Researcher: The target is a BrnT family toxin from Methanomicrobia, and the binder is a nanobody. Residue numbers simply count along each chain.

Target sequence: MIQISNKTFRYTKTARDQIALYSIDPYWLKERIKEEEWKRKGKTNEFQVSFIRRGAVYTIRVADYEDYILIISIHKTTSRKRIKEVRRGD

Starting nanobody: QVQLQESGGGLVQAGGSLRLSCAASGRTSDLAGMGWFRQAPGKEREFVTAITLGGGSTNYADSVKGRFTISRDNAKNTAYLQMNSLKPEDTAVYYCAGASYIRLGGGPRFDYWGQGTQVTVSS

Folding the sequences together gives this model.
């Protein structure tokens, strides 16, 4: 079992702005992304995390460092096409 | 797909050391983690250790903590298992495993498996 829990979370300026833009509770966000599978995307330490909440798809880019997790960006959409993709595991 | 090839198995005396390697080839850009499992005759395959390839976070089964060390060399797409203070109970076929996904709160999903390499520890 790979154990990557117990790291602190940090946010880029972009991610902080997006949290404000979408009125996201950052404590909820942190706990929710811990529950999801992180798909490797980009650099070896970079991942994409996607889930649906209240009719919207959230897509979060994260990076895994030795001592912390960096939330790079957050995108939120109500696109029906995107909702279907996430439900299929795309 | 990702192919995994183990090497470094063999016969060693109790108290000795052995180093296993696992070379990944194919779509290695899909790999987020690598690990080792083992299976002794008549027993279920068990988790030994794993590492995240990016962040280098490790986890070990209690039975091997302090004796075994996992590492990786991302330039070579290779994971290593250094086994020290070997005991006869460590005798098993050791399998390399690869994961495309990781989780913070649970175990990874190991999607790729090597063919295994035999480690035999004599008294």
């Amino acid at each position: 079992m790979i154990q990557i829990s117990n790291k602190t979370f940090r946010y880029t300026k972009t991610a902080r702005d997006q949290i404000a833009l979408y009125s996201i509770d950052p404590y909820w966000l942190k706990e929710r992304i811990k529950e999801e599978e992180w798909k490797r995307k980009g650099k070896t330490n970079e991942f994409q995390v996607s889930f649906i909440r209240r009719g919207a798809v959230y897509t979060i880019r994260v990076a895994d460092y030795e001592d912390y997790i960096l939330i790079i960006s957050i995108h939120k959409t109500t696109s029906r096409k995107r909702i279907k993709e996430v439900r299929r595991g795309d | 797909q990702v192919q995994l090839q183990e090497s470094g198995g063999g016969l060693v005396q109790a108290g000795g050391s052995l180093r296993l390697s696992c070379a990944a080839s194919g779509r290695t850009s899909d790999l987020a983690g690598m690990g080792w499992f083992r299976q002794a005759p008549g027993k279920e395959r068990e988790f030994v250790t794993a590492i995240t390839l990016g962040g280098g976070s490790t986890n070990y089964a209690d039975s091997v903590k302090g004796r075994f060390t996992i590492s990786r060399d991302n330039a070579k797409n290779t994971a290593y298992l250094q086994m020290n203070s070997l005991k006869p109970e460590d005798t098993a076929v050791y399998y390399c495993a690869g994961a495309s996904y990781i989780r913070l709160g649970g175990g990874p999903r190991f999607d790729y498996w090597g063919q295994g390499t035999q480690v035999t520890v004599s008294s």

Structures and binding effects alike are computed, the latter from a structure prediction model's scoring of the interface; nothing here is measured. The first candidate is L53A, in CDR2. Would it help or hurt the interaction with the target?

Modeller: In the starting design, L53 only grazes the target's T44. The mutation is predicted to help, by a large margin, so A53 is carried forward. The new alanine packs against the target's R40. Nearby, T52 and S57 gain hydrogen bonds to the target's D64, and the backbone of G56 gains one to its K7, while S29 loses a backbone hydrogen bond to R40. A likely reason is size: a smaller side chain may let CDR2 settle closer.

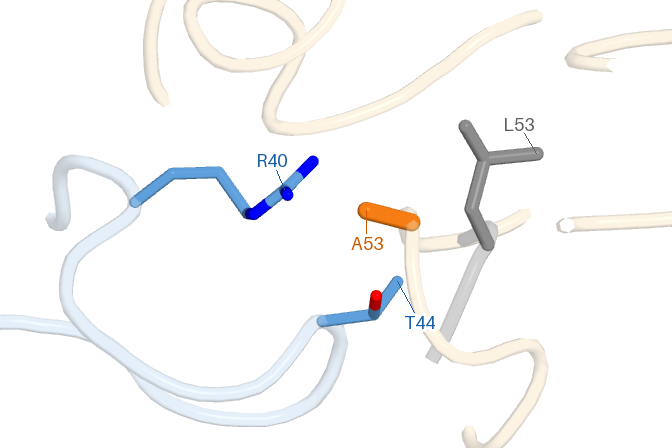
Close-up of L53A with the target's R40 and T44; the old side chain is gray, the new one orange and the target's residues blue. Here and below, any dashes link polar atoms that lie close in one sampled model; only those that persist from model to model count as bonds in the text.

Researcher: Next door in CDR2 is G54Y. Summarise its binding consequence.

Modeller: G54 has only slight contact with the target's T44 and N45. The prediction is reduced binding, so glycine stays. Yet Y54 gains plenty: it lies against the target's R40, K43, T44 and N45 and hydrogen-bonds to the backbone of K43, while S29 also reaches K43. The contacts don't explain the loss. Perhaps the loop needs glycine's freedom more than it needs an aromatic ring.

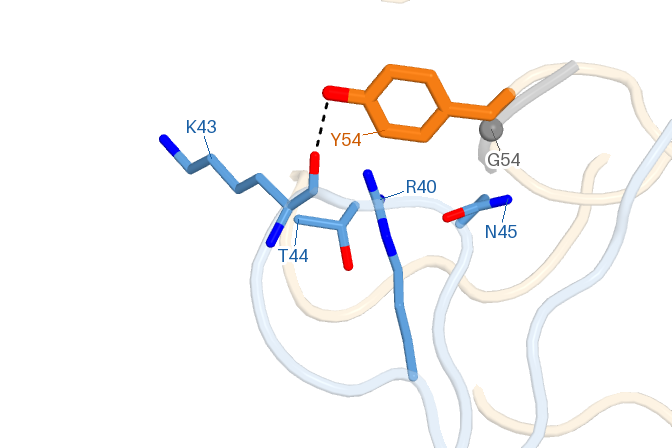
Close-up of G54Y with the target's R40, K43, T44 and N45.

Researcher: Moving to CDR3, take Y101F. Is this a worse binder than the running best?

Modeller: Y101 packs on the target's E37 and K39, with no hydrogen bond from its hydroxyl. No, the candidate is predicted to bind better, and F101 joins the running best. The new ring still packs on E37, though no longer firmly on K39. The likely gain is in polarity: the model may favor losing a hydroxyl that has no partner on the target.

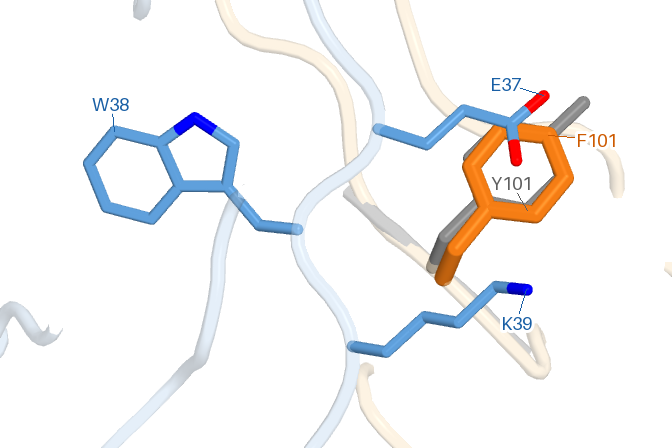
Close-up of Y101F with the target's E37, W38 and K39.

Researcher: Back to position 54, with a much smaller side chain: G54S. Help or hurt?

Modeller: The glycine still just brushes T44 and N45 of the target. The mutation is expected to hurt, and badly, so G54 remains. The model doesn't settle on a reliable placement for this candidate, which leaves no contacts to interpret. With tyrosine also disfavored here, the simplest inference is that this spot tolerates side chains poorly, whatever their size.

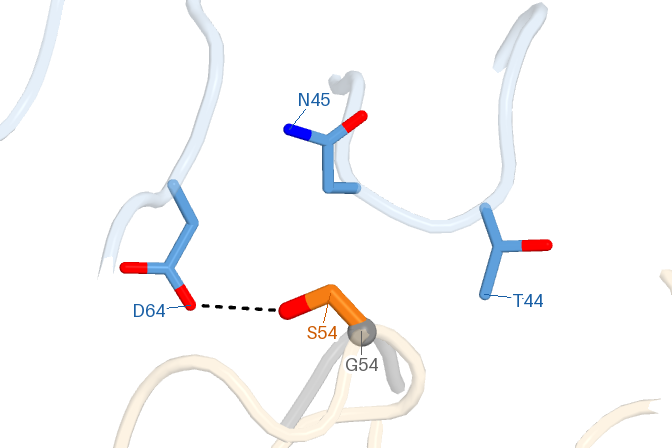
Close-up of G54S with the target's T44, N45 and D64.

Researcher: Now four mutations together: S29V + S57L + S100E + F101R. What is the binding consequence?

Modeller: S29, in CDR1, sits near the target's R40, and S100 near its K39. S57, in CDR2, packs on the target's I4 and hydrogen-bonds to K7 and D64, with a backbone bond to D64 as well. F101 packs on E37. Predicted binding is greatly reduced, and none of the four is kept. R101 does form a salt bridge with E37 and a hydrogen bond to the backbone of G89, though it sits close to the like-charged K39. V29 makes a backbone hydrogen bond to R40, and E100 adds little. L57 keeps its backbone bond to D64 but loses the side-chain bonds, and A53 loses its packing on R40. A greasy leucine beside charged K7 and D64 is one suspect, but the set can't be untangled.

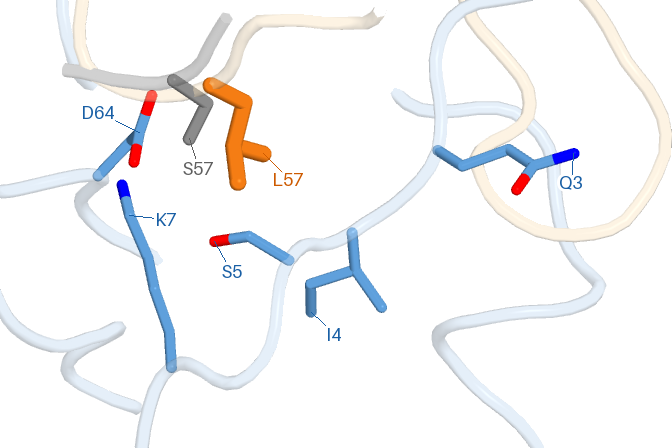
Close-up of S57L, one of the four mutations, with the target's Q3, I4, S5, K7 and D64.

Researcher: A53D puts a negative charge in CDR2. Is it a worse binder than the running best?

Modeller: A53 packs on the target's R40. Yes, it is predicted to bind far worse, and alanine stays. D53 still packs on R40 and even forms a salt bridge with it, while R103 loses its hydrogen bond to the backbone of the target's E35. The contacts alone don't account for so large a drop. Possibly, stripping water from the aspartate costs more than the salt bridge returns.

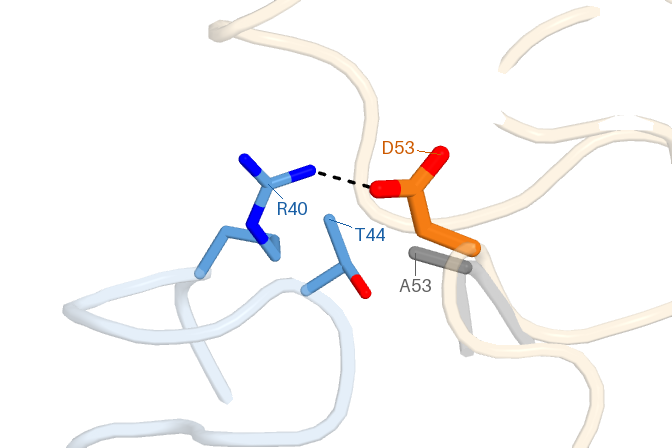
Close-up of A53D with the target's R40 and T44.

Researcher: P108T, late in CDR3: help or hurt?

Modeller: In the running best, P108 has no lasting contact with the target. The mutation is predicted to help, and T108 is carried forward. The threonine makes only light contact with the target's M1 and I2, too little to explain the gain by itself. Relief from proline's rigidity is a possible contributor.

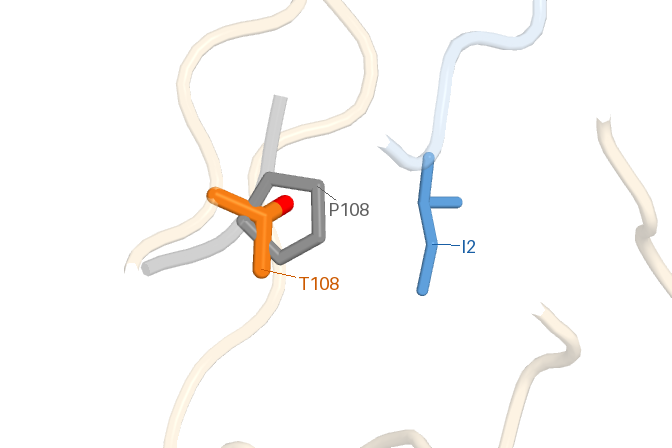
Close-up of P108T with the target's I2.

Researcher: Another set: S29N + I51V + S100L + R103Y. Summarise the consequence.

Modeller: S29, I51 and S100 have only marginal contacts, with the target's R40, with I2, and with W38 and K39 respectively. R103, in CDR3, does more: it packs on E35 and E37, forms a salt bridge with E37 and hydrogen-bonds to the backbone of E35. Binding is predicted to be reduced, and the set is dropped. Y103 packs on E36 and E37 and hydrogen-bonds to E37, but the salt bridge is gone. T52 gains packing on I4 and T108 a backbone pairing with I2, while L104 loses its backbone pairing with K34. Losing a positive charge beside several glutamates is a plausible cause, though four changes came together.

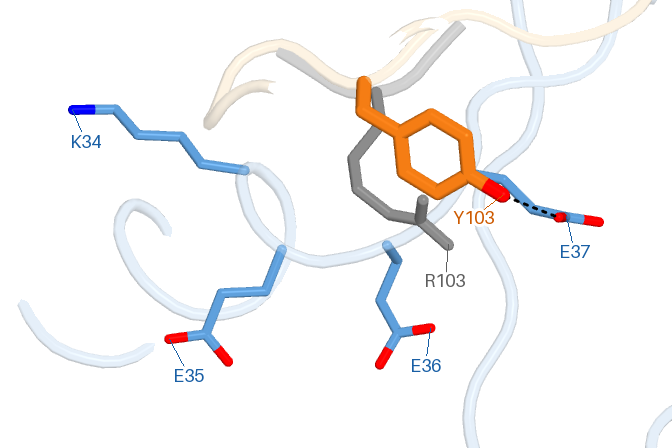
Close-up of R103Y, one of the four mutations, with the target's K34, E35, E36 and E37.

Researcher: And G33A + A53W + F101Y + T108G? Is that a worse binder than the running best?

Modeller: G33, in CDR1, brushes the target's I2; A53 packs on R40, F101 on E37 and K39; T108 lightly touches M1 and I2. Yes, it is predicted to bind much worse, and nothing is kept. A33 now packs on I2, Y101 hydrogen-bonds to E37, and S29 regains its backbone bond to R40. W53, however, leaves R40 for T44, G108 keeps only a trace of M1, G56 loses its bond to K7, and S57 loses its bonds to D64. Tryptophan's bulk may be pushing CDR2 away, but the set doesn't isolate it.

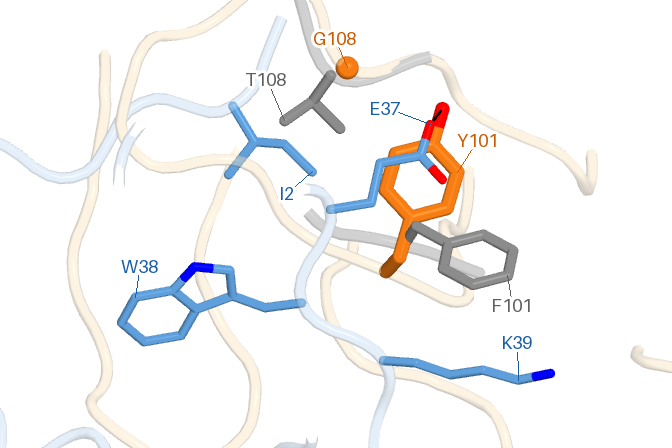
Close-up of F101Y and T108G, two of the four mutations, with the target's I2, E37, W38 and K39.

Researcher: Next, A50V + F101R + L104P + G107T. Help or hurt?

Modeller: A50, in CDR2, packs on the target's I2, and F101 on E37 and K39. L104 packs on I4, K34, W38 and I69 and pairs through its backbone with I4 and K34. G107 grazes M1. Together the mutations are predicted to help, and all four are carried forward. V50 still packs on I2. R101 gains a salt bridge with E37 and a hydrogen bond to the backbone of G89, despite K39 nearby. P104 keeps I4 and W38 but loses both backbone pairings, T107 has no firm contact, and R103 stops packing on E35. The new charge pairing is a reasonable candidate for the gain, but no single mutation can be credited.

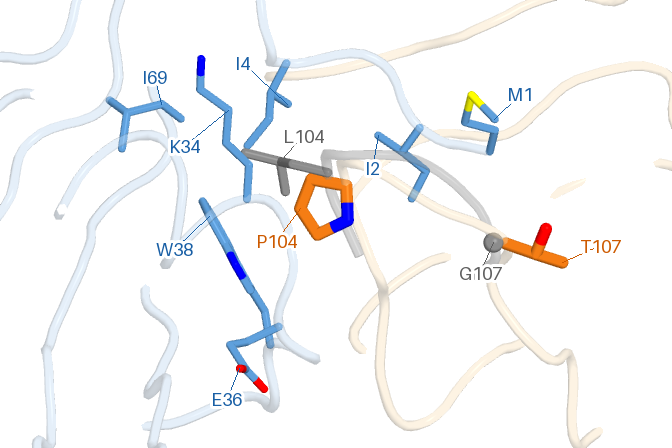
Close-up of L104P and G107T, two of the four mutations, with the target's M1, I2, I4, K34, E36, W38 and I69.

Researcher: S57E, in CDR2: what does it do to binding?

Modeller: S57 hydrogen-bonds to the target's K7 and D64, and its backbone also bonds to D64. The prediction is reduced binding, so serine stays. E57 forms a salt bridge with K7, packs on I4 and hydrogen-bonds to S5, side chain and backbone, while P104 gains a backbone pairing with I4. All the bonds to D64 vanish, probably because two negative charges repel.

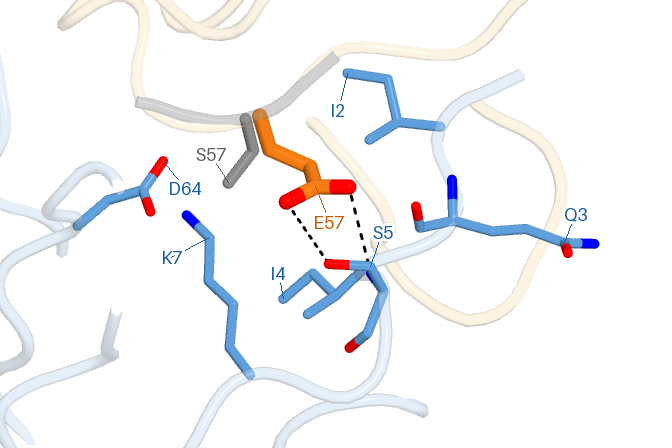
Close-up of S57E with the target's I2, Q3, I4, S5, K7 and D64.

Researcher: A53S adds a single hydroxyl. Is it a worse binder than the running best?

Modeller: The alanine packs on the target's R40. No, it is predicted to bind about the same, so A53 stays. S53 hydrogen-bonds to R40 and to the backbone of T44, and packs on R40, T44 and F47. Those polar contacts may merely replace bonds to water, leaving little net gain.

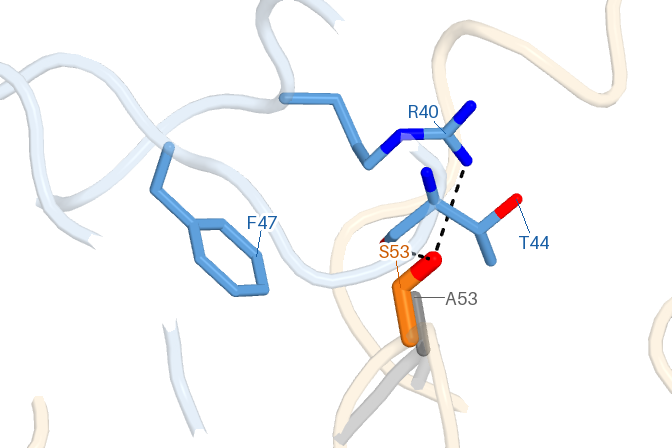
Close-up of A53S with the target's R40, T44 and F47.

Researcher: R103K keeps the charge in CDR3. Help or hurt?

Modeller: R103 packs on the target's E37 and hydrogen-bonds to the backbone of E35. Neither, really, by the prediction, and the arginine stays. K103 has only loose contacts, spread from I2 to the stretch K34 to E37, while the binder's R109 picks up a salt bridge with E37. Keeping a positive charge near these glutamates may be what matters.

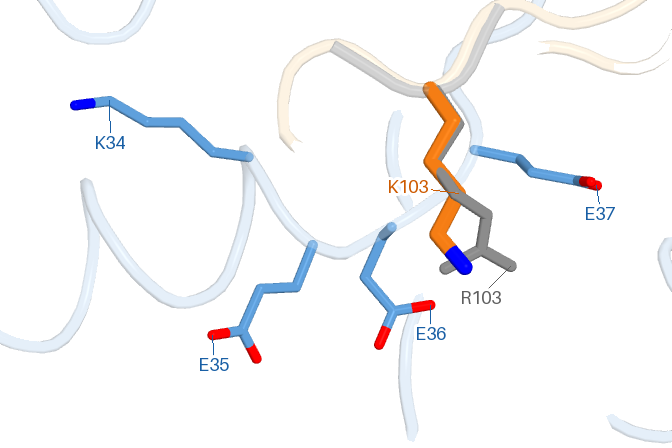
Close-up of R103K with the target's K34, E35, E36 and E37.

Researcher: V50A + P104L + T107S + T108N revisits several changed positions. What is the consequence?

Modeller: V50 packs on the target's I2, and P104 on I4 and W38; T107 has no firm contact, and T108 lightly touches M1 and I2. Binding is predicted to be reduced, so the running best is unchanged. A50 still packs on I2, and L104 keeps I4 and W38 while regaining a backbone pairing with I4. S107 and N108 make only faint contacts. R103 packs on E35 again, but I102 loses its packing on W38. That lost hydrophobic contact may contribute, though which mutation is responsible stays open.

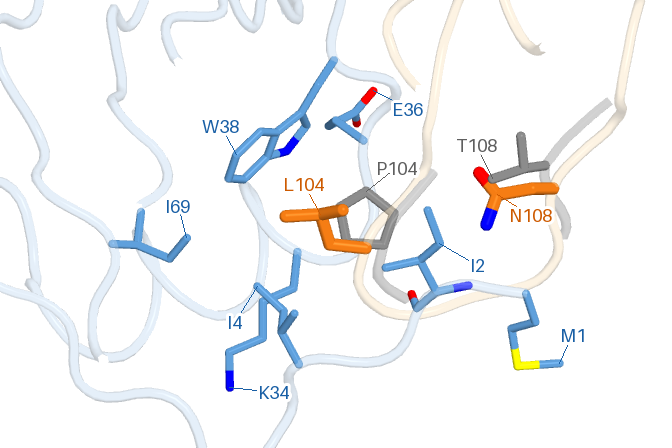
Close-up of P104L and T108N, two of the four mutations, with the target's M1, I2, I4, K34, E36, W38 and I69.

Researcher: S57G removes that side chain altogether. Is it a worse binder than the running best?

Modeller: S57 has its hydrogen bonds to the target's K7 and D64. No, it is predicted to bind about the same, and serine stays. G57 only skims I4, K7 and D64, and R103 loses its packing on E37. The serine's bonds evidently count for little in the model, perhaps because water can satisfy the same groups.

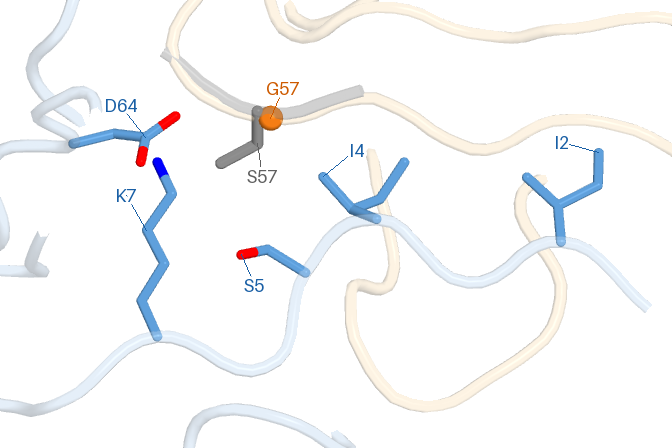
Close-up of S57G with the target's I2, I4, S5, K7 and D64.

Researcher: N59S, at the edge of CDR2: help or hurt?

Modeller: N59 hydrogen-bonds to the backbone of the target's M1 and packs on M1 and Q3. Neither, by the prediction, so asparagine stays. S59 keeps the hydrogen bond but loses the packing, and R103 again lets go of E37. The retained polar contact may be enough.

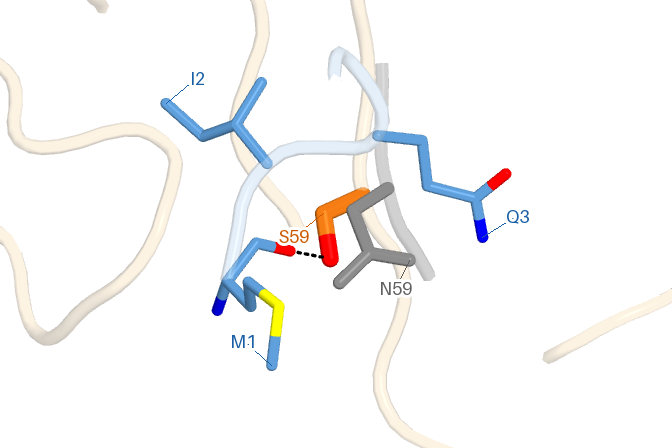
Close-up of N59S with the target's M1, I2 and Q3.

Researcher: I102V, in the middle of CDR3. Summarise its consequence.

Modeller: I102 packs on the target's I2, W38 and F47, and its backbone pairs with that of W38. Predicted binding is essentially unaltered, and isoleucine stays. V102 keeps the backbone pairing but loses the firm packing, as does R103 on E37. Valine is still hydrophobic, which probably limits the cost.

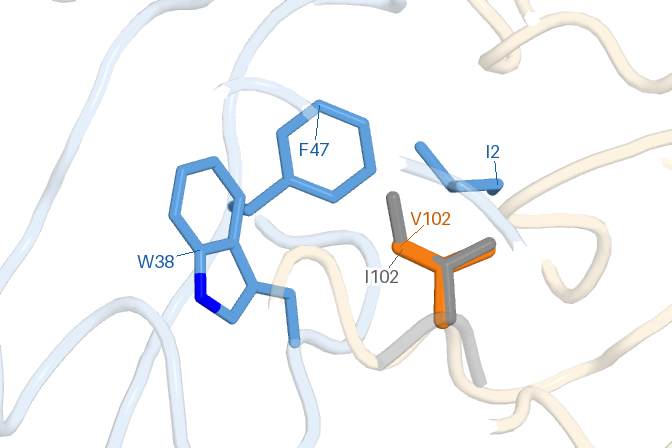
Close-up of I102V with the target's I2, W38 and F47.

Researcher: Which design is the overall best, then?

Modeller: The one carrying A50V + L53A + Y101R + L104P + G107T + P108T, predicted to bind far better than the start.

Final nanobody: QVQLQESGGGLVQAGGSLRLSCAASGRTSDLAGMGWFRQAPGKEREFVTVITAGGGSTNYADSVKGRFTISRDNAKNTAYLQMNSLKPEDTAVYYCAGASRIRPGGTTRFDYWGQGTQVTVSS

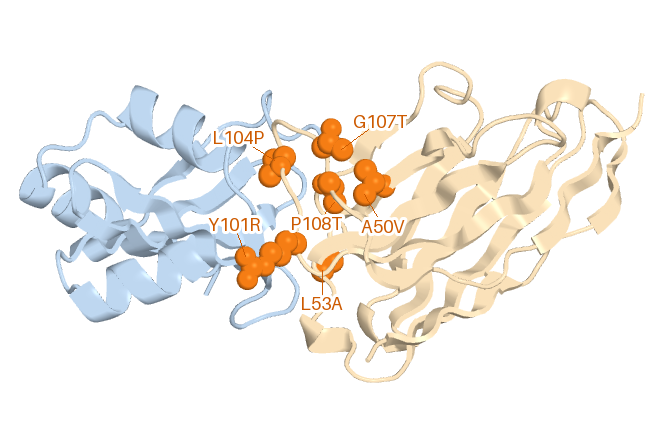
The whole final complex, with the target pale blue, the binder pale orange and the side chains that differ from the start shown as orange spheres.

Researcher: What does this target want from a binder?

Modeller: The predictions favor a close-fitting CDR2 and a CDR3 that combines hydrophobic and positively charged side chains. At 53, keep it small: alanine beats leucine clearly, serine matches it, and aspartate does badly despite its salt bridge. At 54, keep glycine. At 57, serine and glycine are equivalent, but glutamate, facing the target's D64, is disfavored. At 59, asparagine or serine can hold the backbone of M1.

In CDR3, position 102 wants an aliphatic side chain, isoleucine or valine, against the target's I2, W38 and F47. Position 103 suits arginine or lysine near the glutamates at 35 to 37; tyrosine did worse, but only within a set. At 101, phenylalanine beats tyrosine. Arginine there can pair with E37, yet it appeared in one set that gained and one that lost, so its own value is unsettled. Threonine beats proline at 108. Valine at 50 and proline at 104 belong to the best design, but were never tested alone.

The broader caution is that extra contacts are no guarantee: Y54, D53 and E57 all gained some and were still predicted to bind worse.